A phenylalanine on an exposed strand, with hydrophobic neighbours and several lysines nearby, marks the binding site on this target, an autophagy-related protein from Paramecium.

Target sequence: MQKQKTQTYKESHNLEERKKRVQEQLAKYPEMIPIIVEKIPGCKLPQLQKVKFLVNSSFCFNEFKNTIKKKLNLDEKTSTLFMYCGKTLMNEHEKLKKIYDQYKDPEDGFLYLQYADAETFGF

The starting 66-residue minibinder: QDLGEMLDFDQFKELLGEYIVVPDGPEEERYYRRIHSALVRRAGSRDNTVTAAVALRVIKRLARQQ

The predicted pose of the binder on its target:
């Protein structure tokens, strides 16, 4: 029988696990950013099979977004992908480092991003 | 990047991360460890390192394939 929908990373990993992972990764790779990328519920895009990424802080957000488009088998030039932290649409020209410092989860240290194929409203 | 710098696996992965967005999981780590190990063997390195020059050539090739 078909099982329920895929759980989010926070639903499948408790706070202690998430904190420990971030601490381990940042201690080992201080120039990298730990990111969780998940589909917005209701969106028709495919679910990423692997949602956890470790990405160099020197990337601009558009470089990261283009990589996610490739992993979703979307054309980099013609497809539109919207990426959010909470209800805020991410600025493509910002450095990933600045986005991380501003938007990282204060409890565990991960940067949580969601993607959609259409612009959504925060409320 | 100093092209003569000798890189162990962790330094290799850090350099790799400048060019490739990689899922963070055991399968991906194993894959890149095999690549680094193969480069170490090819170089004849006894301290488990390769030069940044050798690493970058492979990393840039991998980035194009992504």

Each trial mutates the best binder so far, called the parent, and is ranked against it. All structures and effects on binding are a prediction model's presumably reasonable guesses, not measurements.

## Trial 1: P23N

The binder's loop residue P23 rests against target F53, that strand phenylalanine, and K71. What does P23N do?

Prediction: The modelled interaction gets much stronger, and this variant becomes the parent. N23 still touches target F53, adds K50, and hydrogen-bonds to K71 and the backbone of K50 and K52. These bonds may account for the gain, at least in this sequence context.

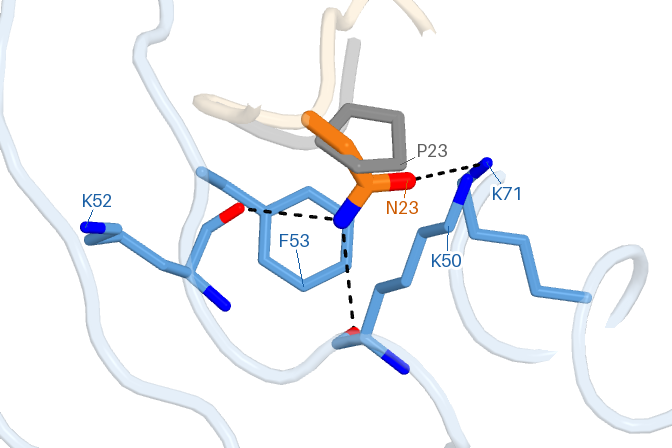
P23N beside target K50, K52, F53 and K71, with the old side chain gray, the new one orange and target residues blue. Throughout, dashed lines are the polar contacts of just the one model drawn; the text follows the consensus of the predictions, so the two can differ.

## Trial 2: Q66Y

The binder's last residue, Q66, makes a backbone hydrogen bond with target K70. Does Q66Y matter?

Prediction: It is predicted to weaken binding, so Q66 stays. The bond survives, while binder N23 stops leaning on target K50. These contacts offer no clear explanation.

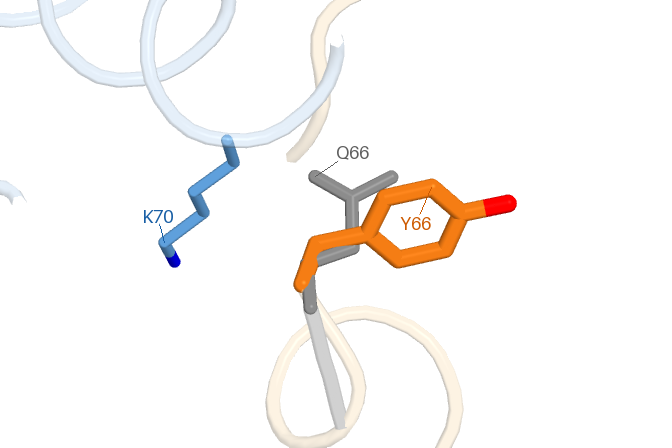
Q66Y beside target K70.

## Trial 3: N23K

Binder N23 hydrogen-bonds with target K50, K52 and K71. How does N23K fare?

Prediction: Predicted affinity falls sharply, and the parent stands. No reliable bound arrangement emerges, possibly because the three target lysines repel another positive charge.

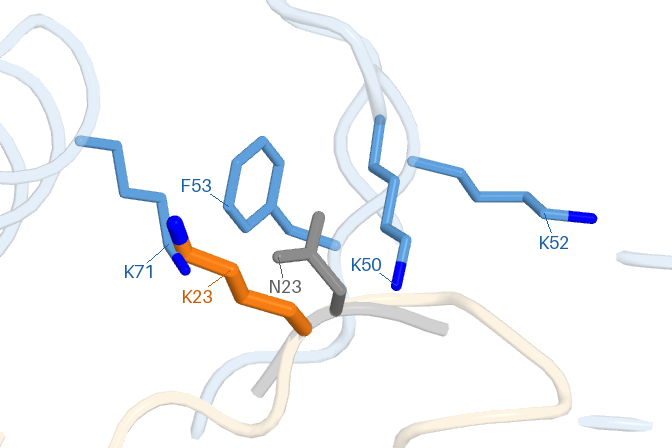
N23K laid onto the parent's pose, near target K50, K52, F53 and K71.

## Trial 4: D10L and N23L

In the binder's first helix, D10 forms a salt bridge with target K28 and a hydrogen bond with Y29, while binder N23 bonds to the target backbone. What if D10L and N23L make both hydrophobic?

Prediction: The pair is predicted to diminish binding greatly and is dropped. The binder cannot be placed with confidence. Lost polar contacts may be responsible, but neither mutation can be singled out.

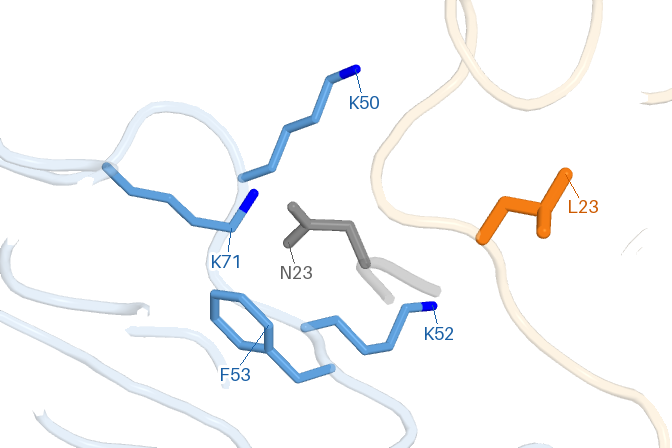
N23L overlaid on the parent's pose, with target K50, K52, F53 and K71.

## Trial 5: D24S

The binder's loop residue D24 forms a salt bridge with target R21, hydrogen-bonds to Q25 and pairs backbones with K52. What follows from D24S?

Prediction: The variant is predicted to bind far more weakly, so D24 remains. Its placement is uncertain; serine, short and uncharged, probably cannot hold target R21 as aspartate does.

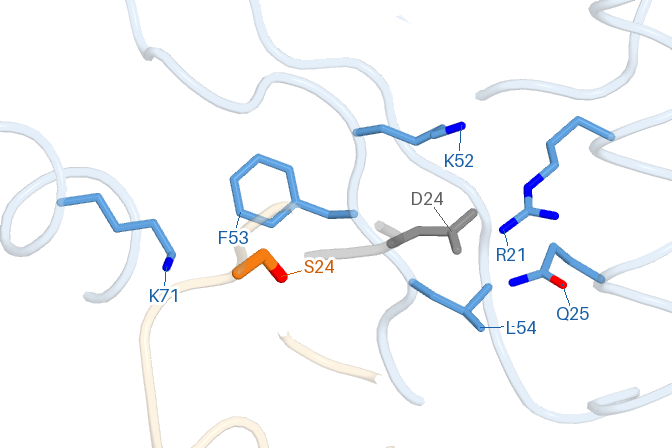
D24S on the parent's pose, near target R21, Q25, K52 and F53.

## Trial 6: E14D and N23R

Binder E14, in the first helix, only grazes the target around Y29 and E31, while binder N23 sits among target lysines. How do E14D and N23R compare?

Prediction: The modelled interaction gets much weaker, and both are discarded. No dependable complex appears. Arginine may suffer the repulsion suspected for N23K, although E14D could contribute.

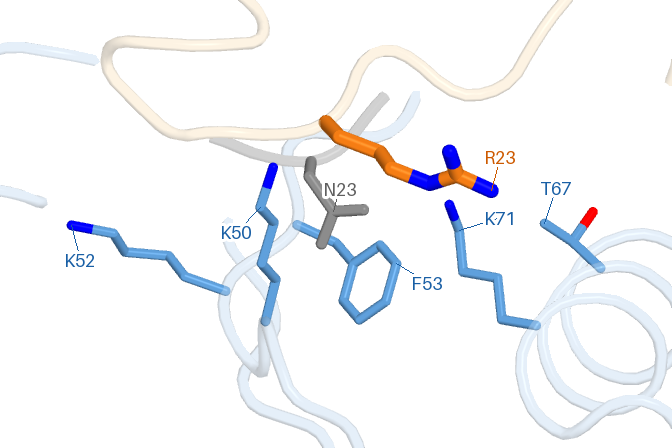
N23R on the parent's pose, near target K50, K52, F53 and K71.

## Trial 7: V22P

In the binder's loop, V22 shares a backbone hydrogen bond with target strand residue L54. What does V22P change?

Prediction: It is predicted to weaken binding severely, so valine stays. The bound position becomes uncertain. Proline lacks an amide hydrogen and restricts the backbone, which probably disrupts pairing with the strand.

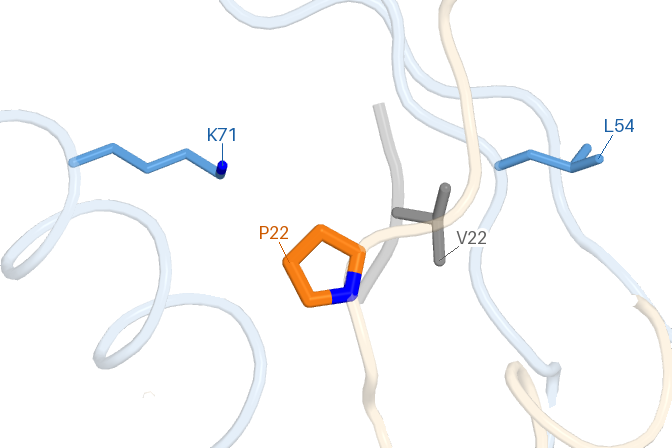
V22P on the parent's pose, with target L54 and K71.

## Trial 8: E18K and V21I

Binder E18, in the first helix, skims target N56 and F59. Binder loop residue V21 nestles among target F53, V55, F59, F64 and T67. What comes of E18K with V21I?

Prediction: Predicted affinity rises greatly, and both mutations enter the parent. K18 stays peripheral, while I21 keeps valine's partners except F53. Binder D24 shifts its packing from target Q25 to L54. Isoleucine may fill the hydrophobic pocket better, but its effect is not separated from E18K's.

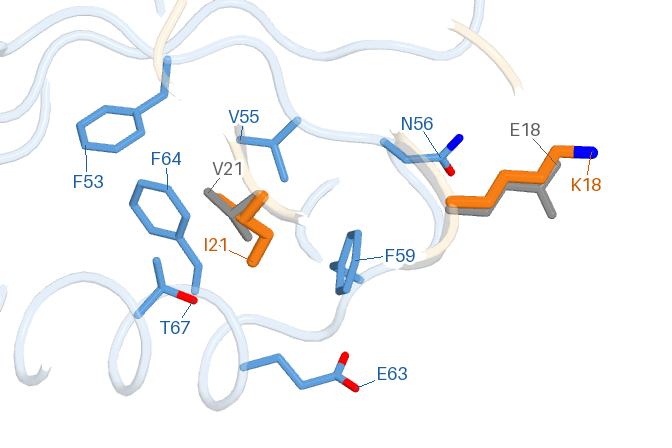
V21I and E18K with target F53, V55, N56, F59, F64 and T67.

## Trial 9: G17E and V22R

Binder G17, in the first helix, hardly reaches target M32, N56 and F59; binder V22 pairs with target L54. What happens with G17E and V22R?

Prediction: Together they are predicted to diminish binding, and neither is kept. R22 retains the backbone bond and lies against target L54. E17 touches target M32 but approaches E31, and binder D10 loses its hydrogen bond to target Y29. Repulsion between the glutamates may outweigh the added contacts, though either mutation could be responsible.

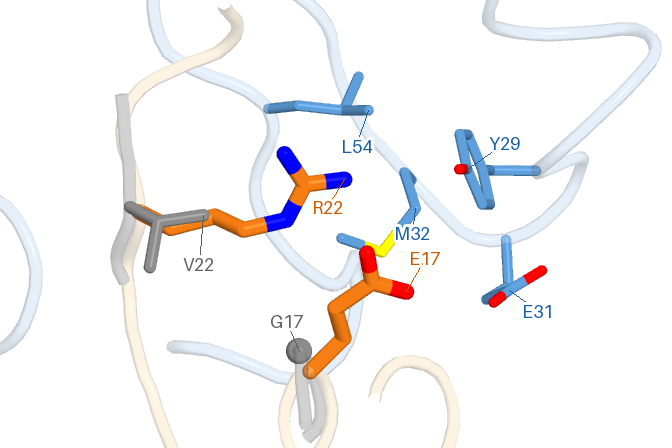
G17E and V22R with target Y29, E31, M32 and L54.

## Trial 10: E14S

Binder E14 makes only glancing contact with target Y29, E31 and M32. Does E14S make a difference?

Prediction: It is predicted to boost binding and is carried forward. S14 hydrogen-bonds to target E31, so the gain plausibly comes from replacing a like charge with a small donor.

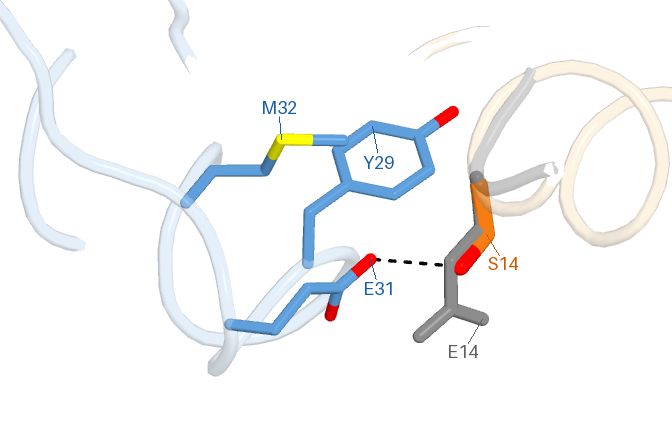
E14S beside target Y29, E31 and M32.

## Trial 11: I21Y

Binder I21 occupies the pocket of target V55, F59, F64 and T67. How does the aromatic ring of I21Y fare there?

Prediction: Predicted affinity falls steeply, so isoleucine remains. Y21 touches target F64 and T67 but loses V55 and F59, suggesting that it is too bulky or polar to settle in.

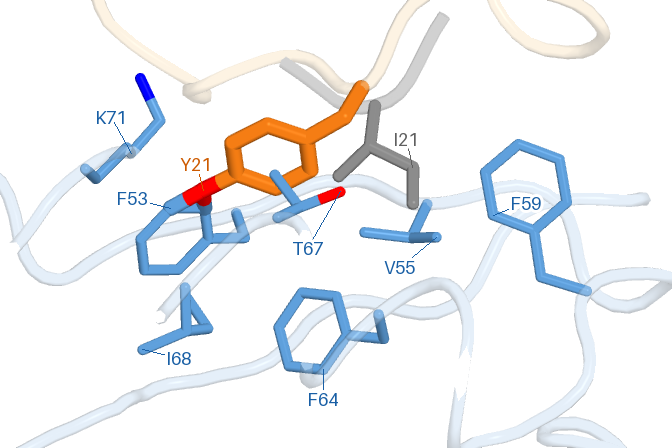
I21Y among target F53, V55, F59, F64 and T67.

## Trial 12: I21K and Q66S

With binder I21 in that pocket and Q66 bonded to target K70, what do I21K and Q66S do?

Prediction: This variant is predicted to bind much more weakly and is set aside. It has no trustworthy bound structure. Burying lysine's charge is a likely cost, though Q66S is not tested alone.

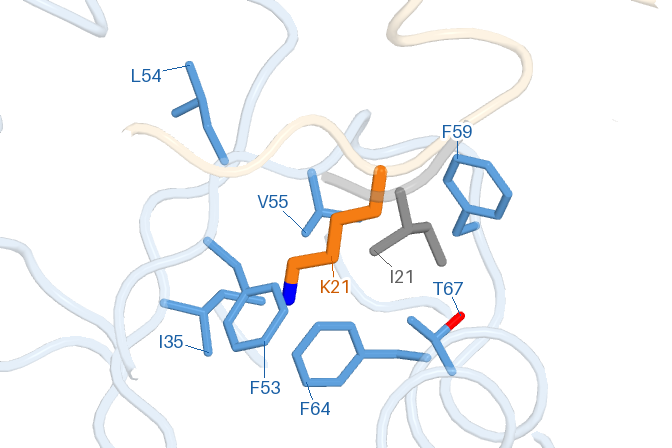
I21K on the parent's pose, among target V55, F59, F64 and T67.

## Trial 13: Y19L and D24Q

Binder Y19, in the first helix, brushes target F59, and binder D24 engages target R21 and Q25. Where do Y19L and D24Q lead?

Prediction: The modelled interaction gets weaker, leaving the parent in place. L19 remains marginal. Q24 keeps the backbone bond to target K52 but loses R21 and Q25, and binder V22 loses its bond to target L54. The missing negative charge would fit D24S too, although Y19L may share the blame.

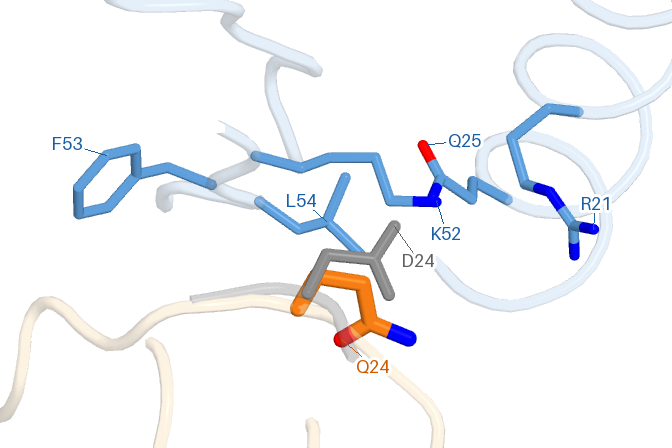
D24Q with target R21, Q25, K52, F53 and L54.

## Trial 14: N23Y and E27Y

Binder N23 bonds to the backbone of target K50, whose charge pairs with E27 in the binder's second helix. What about N23Y with E27Y?

Prediction: They are predicted to weaken binding greatly and are dropped. Y23 lies against target K50, F53 and K71 without asparagine's hydrogen bonds, and Y27 finds no lasting partner. Bulk at 23, the lost salt bridge, or both may be the cause.

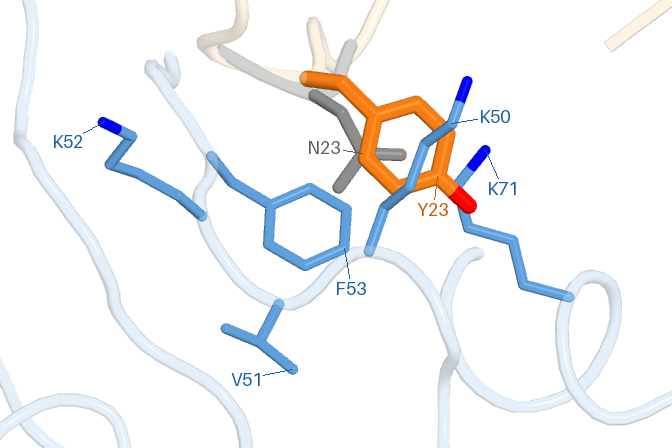
N23Y beside target K50, K52, F53 and K71.

## Trial 15: N23P

Binder N23 still hydrogen-bonds to target K50, K52 and K71. What happens when N23P restores the starting residue in this parent?

Prediction: Predicted affinity is about unchanged, and the parent keeps N23. P23 rests on target K50, F53 and K71. Binder V22 loses its bond to target L54, but binder D24 gains a salt bridge and a backbone hydrogen bond with target K52, which may compensate. Asparagine's advantage in trial 1 apparently depends on the surrounding sequence.

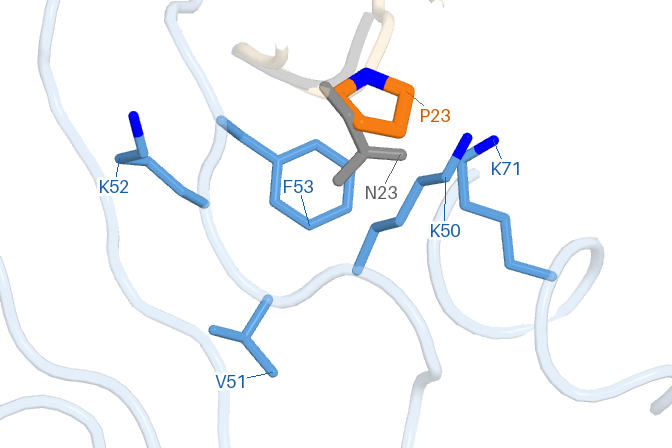
N23P beside target K50, K52, F53 and K71.

## Trial 16: S14Y

Binder S14 hydrogen-bonds to target E31. What if S14Y puts the hydroxyl on a ring?

Prediction: The mutation is predicted to diminish binding, so serine stays. Y14 keeps the bond and adds packing against target Y29, E31 and M32, so the contacts do not explain the decline.

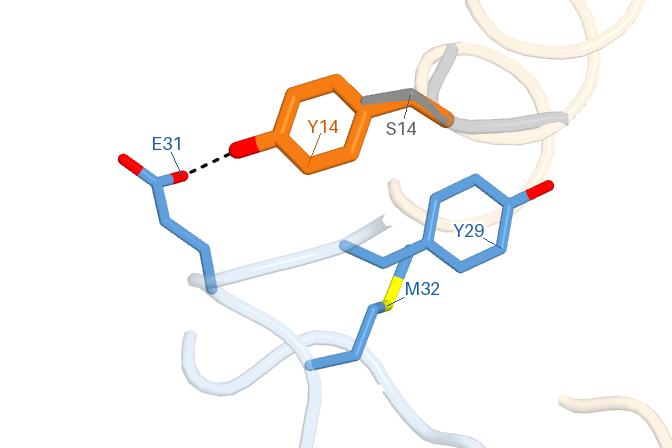
S14Y beside target Y29, E31 and M32.

## What the target wants

The top-ranked design comes from trial 10. It carries E14S, E18K, V21I and P23N, has a confidently modelled interface, and is predicted to bind far more tightly than the start.

Final sequence: QDLGEMLDFDQFKSLLGKYIIVNDGPEEERYYRRIHSALVRRAGSRDNTVTAAVALRVIKRLARQQ

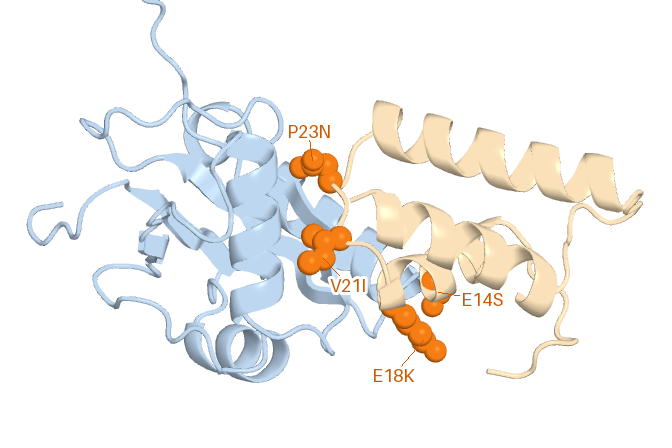
The final complex, with the target pale blue, the binder pale orange and side chains that differ from the start as orange spheres.

The predictions favor a binder loop, residues 21 to 24, lying along the target's K52 to V55 strand. Binder position 21 suits a branched aliphatic side chain such as isoleucine, rather than tyrosine or, probably, lysine. Position 22 needs a backbone able to pair with target L54, which argues against proline. Position 23 accepts compact asparagine or, in the final context, proline, whereas every variant with a larger or positive residue there ranks far lower. Position 24 favors aspartate, facing target R21 and Q25.

Around this loop, the predictions favor a small hydrogen-bond donor at binder position 14 and appear to discourage acidic side chains near target E31. The preferred design also keeps binder D10 and K13 against target Y29, and binder E27 and E28 paired with target K50.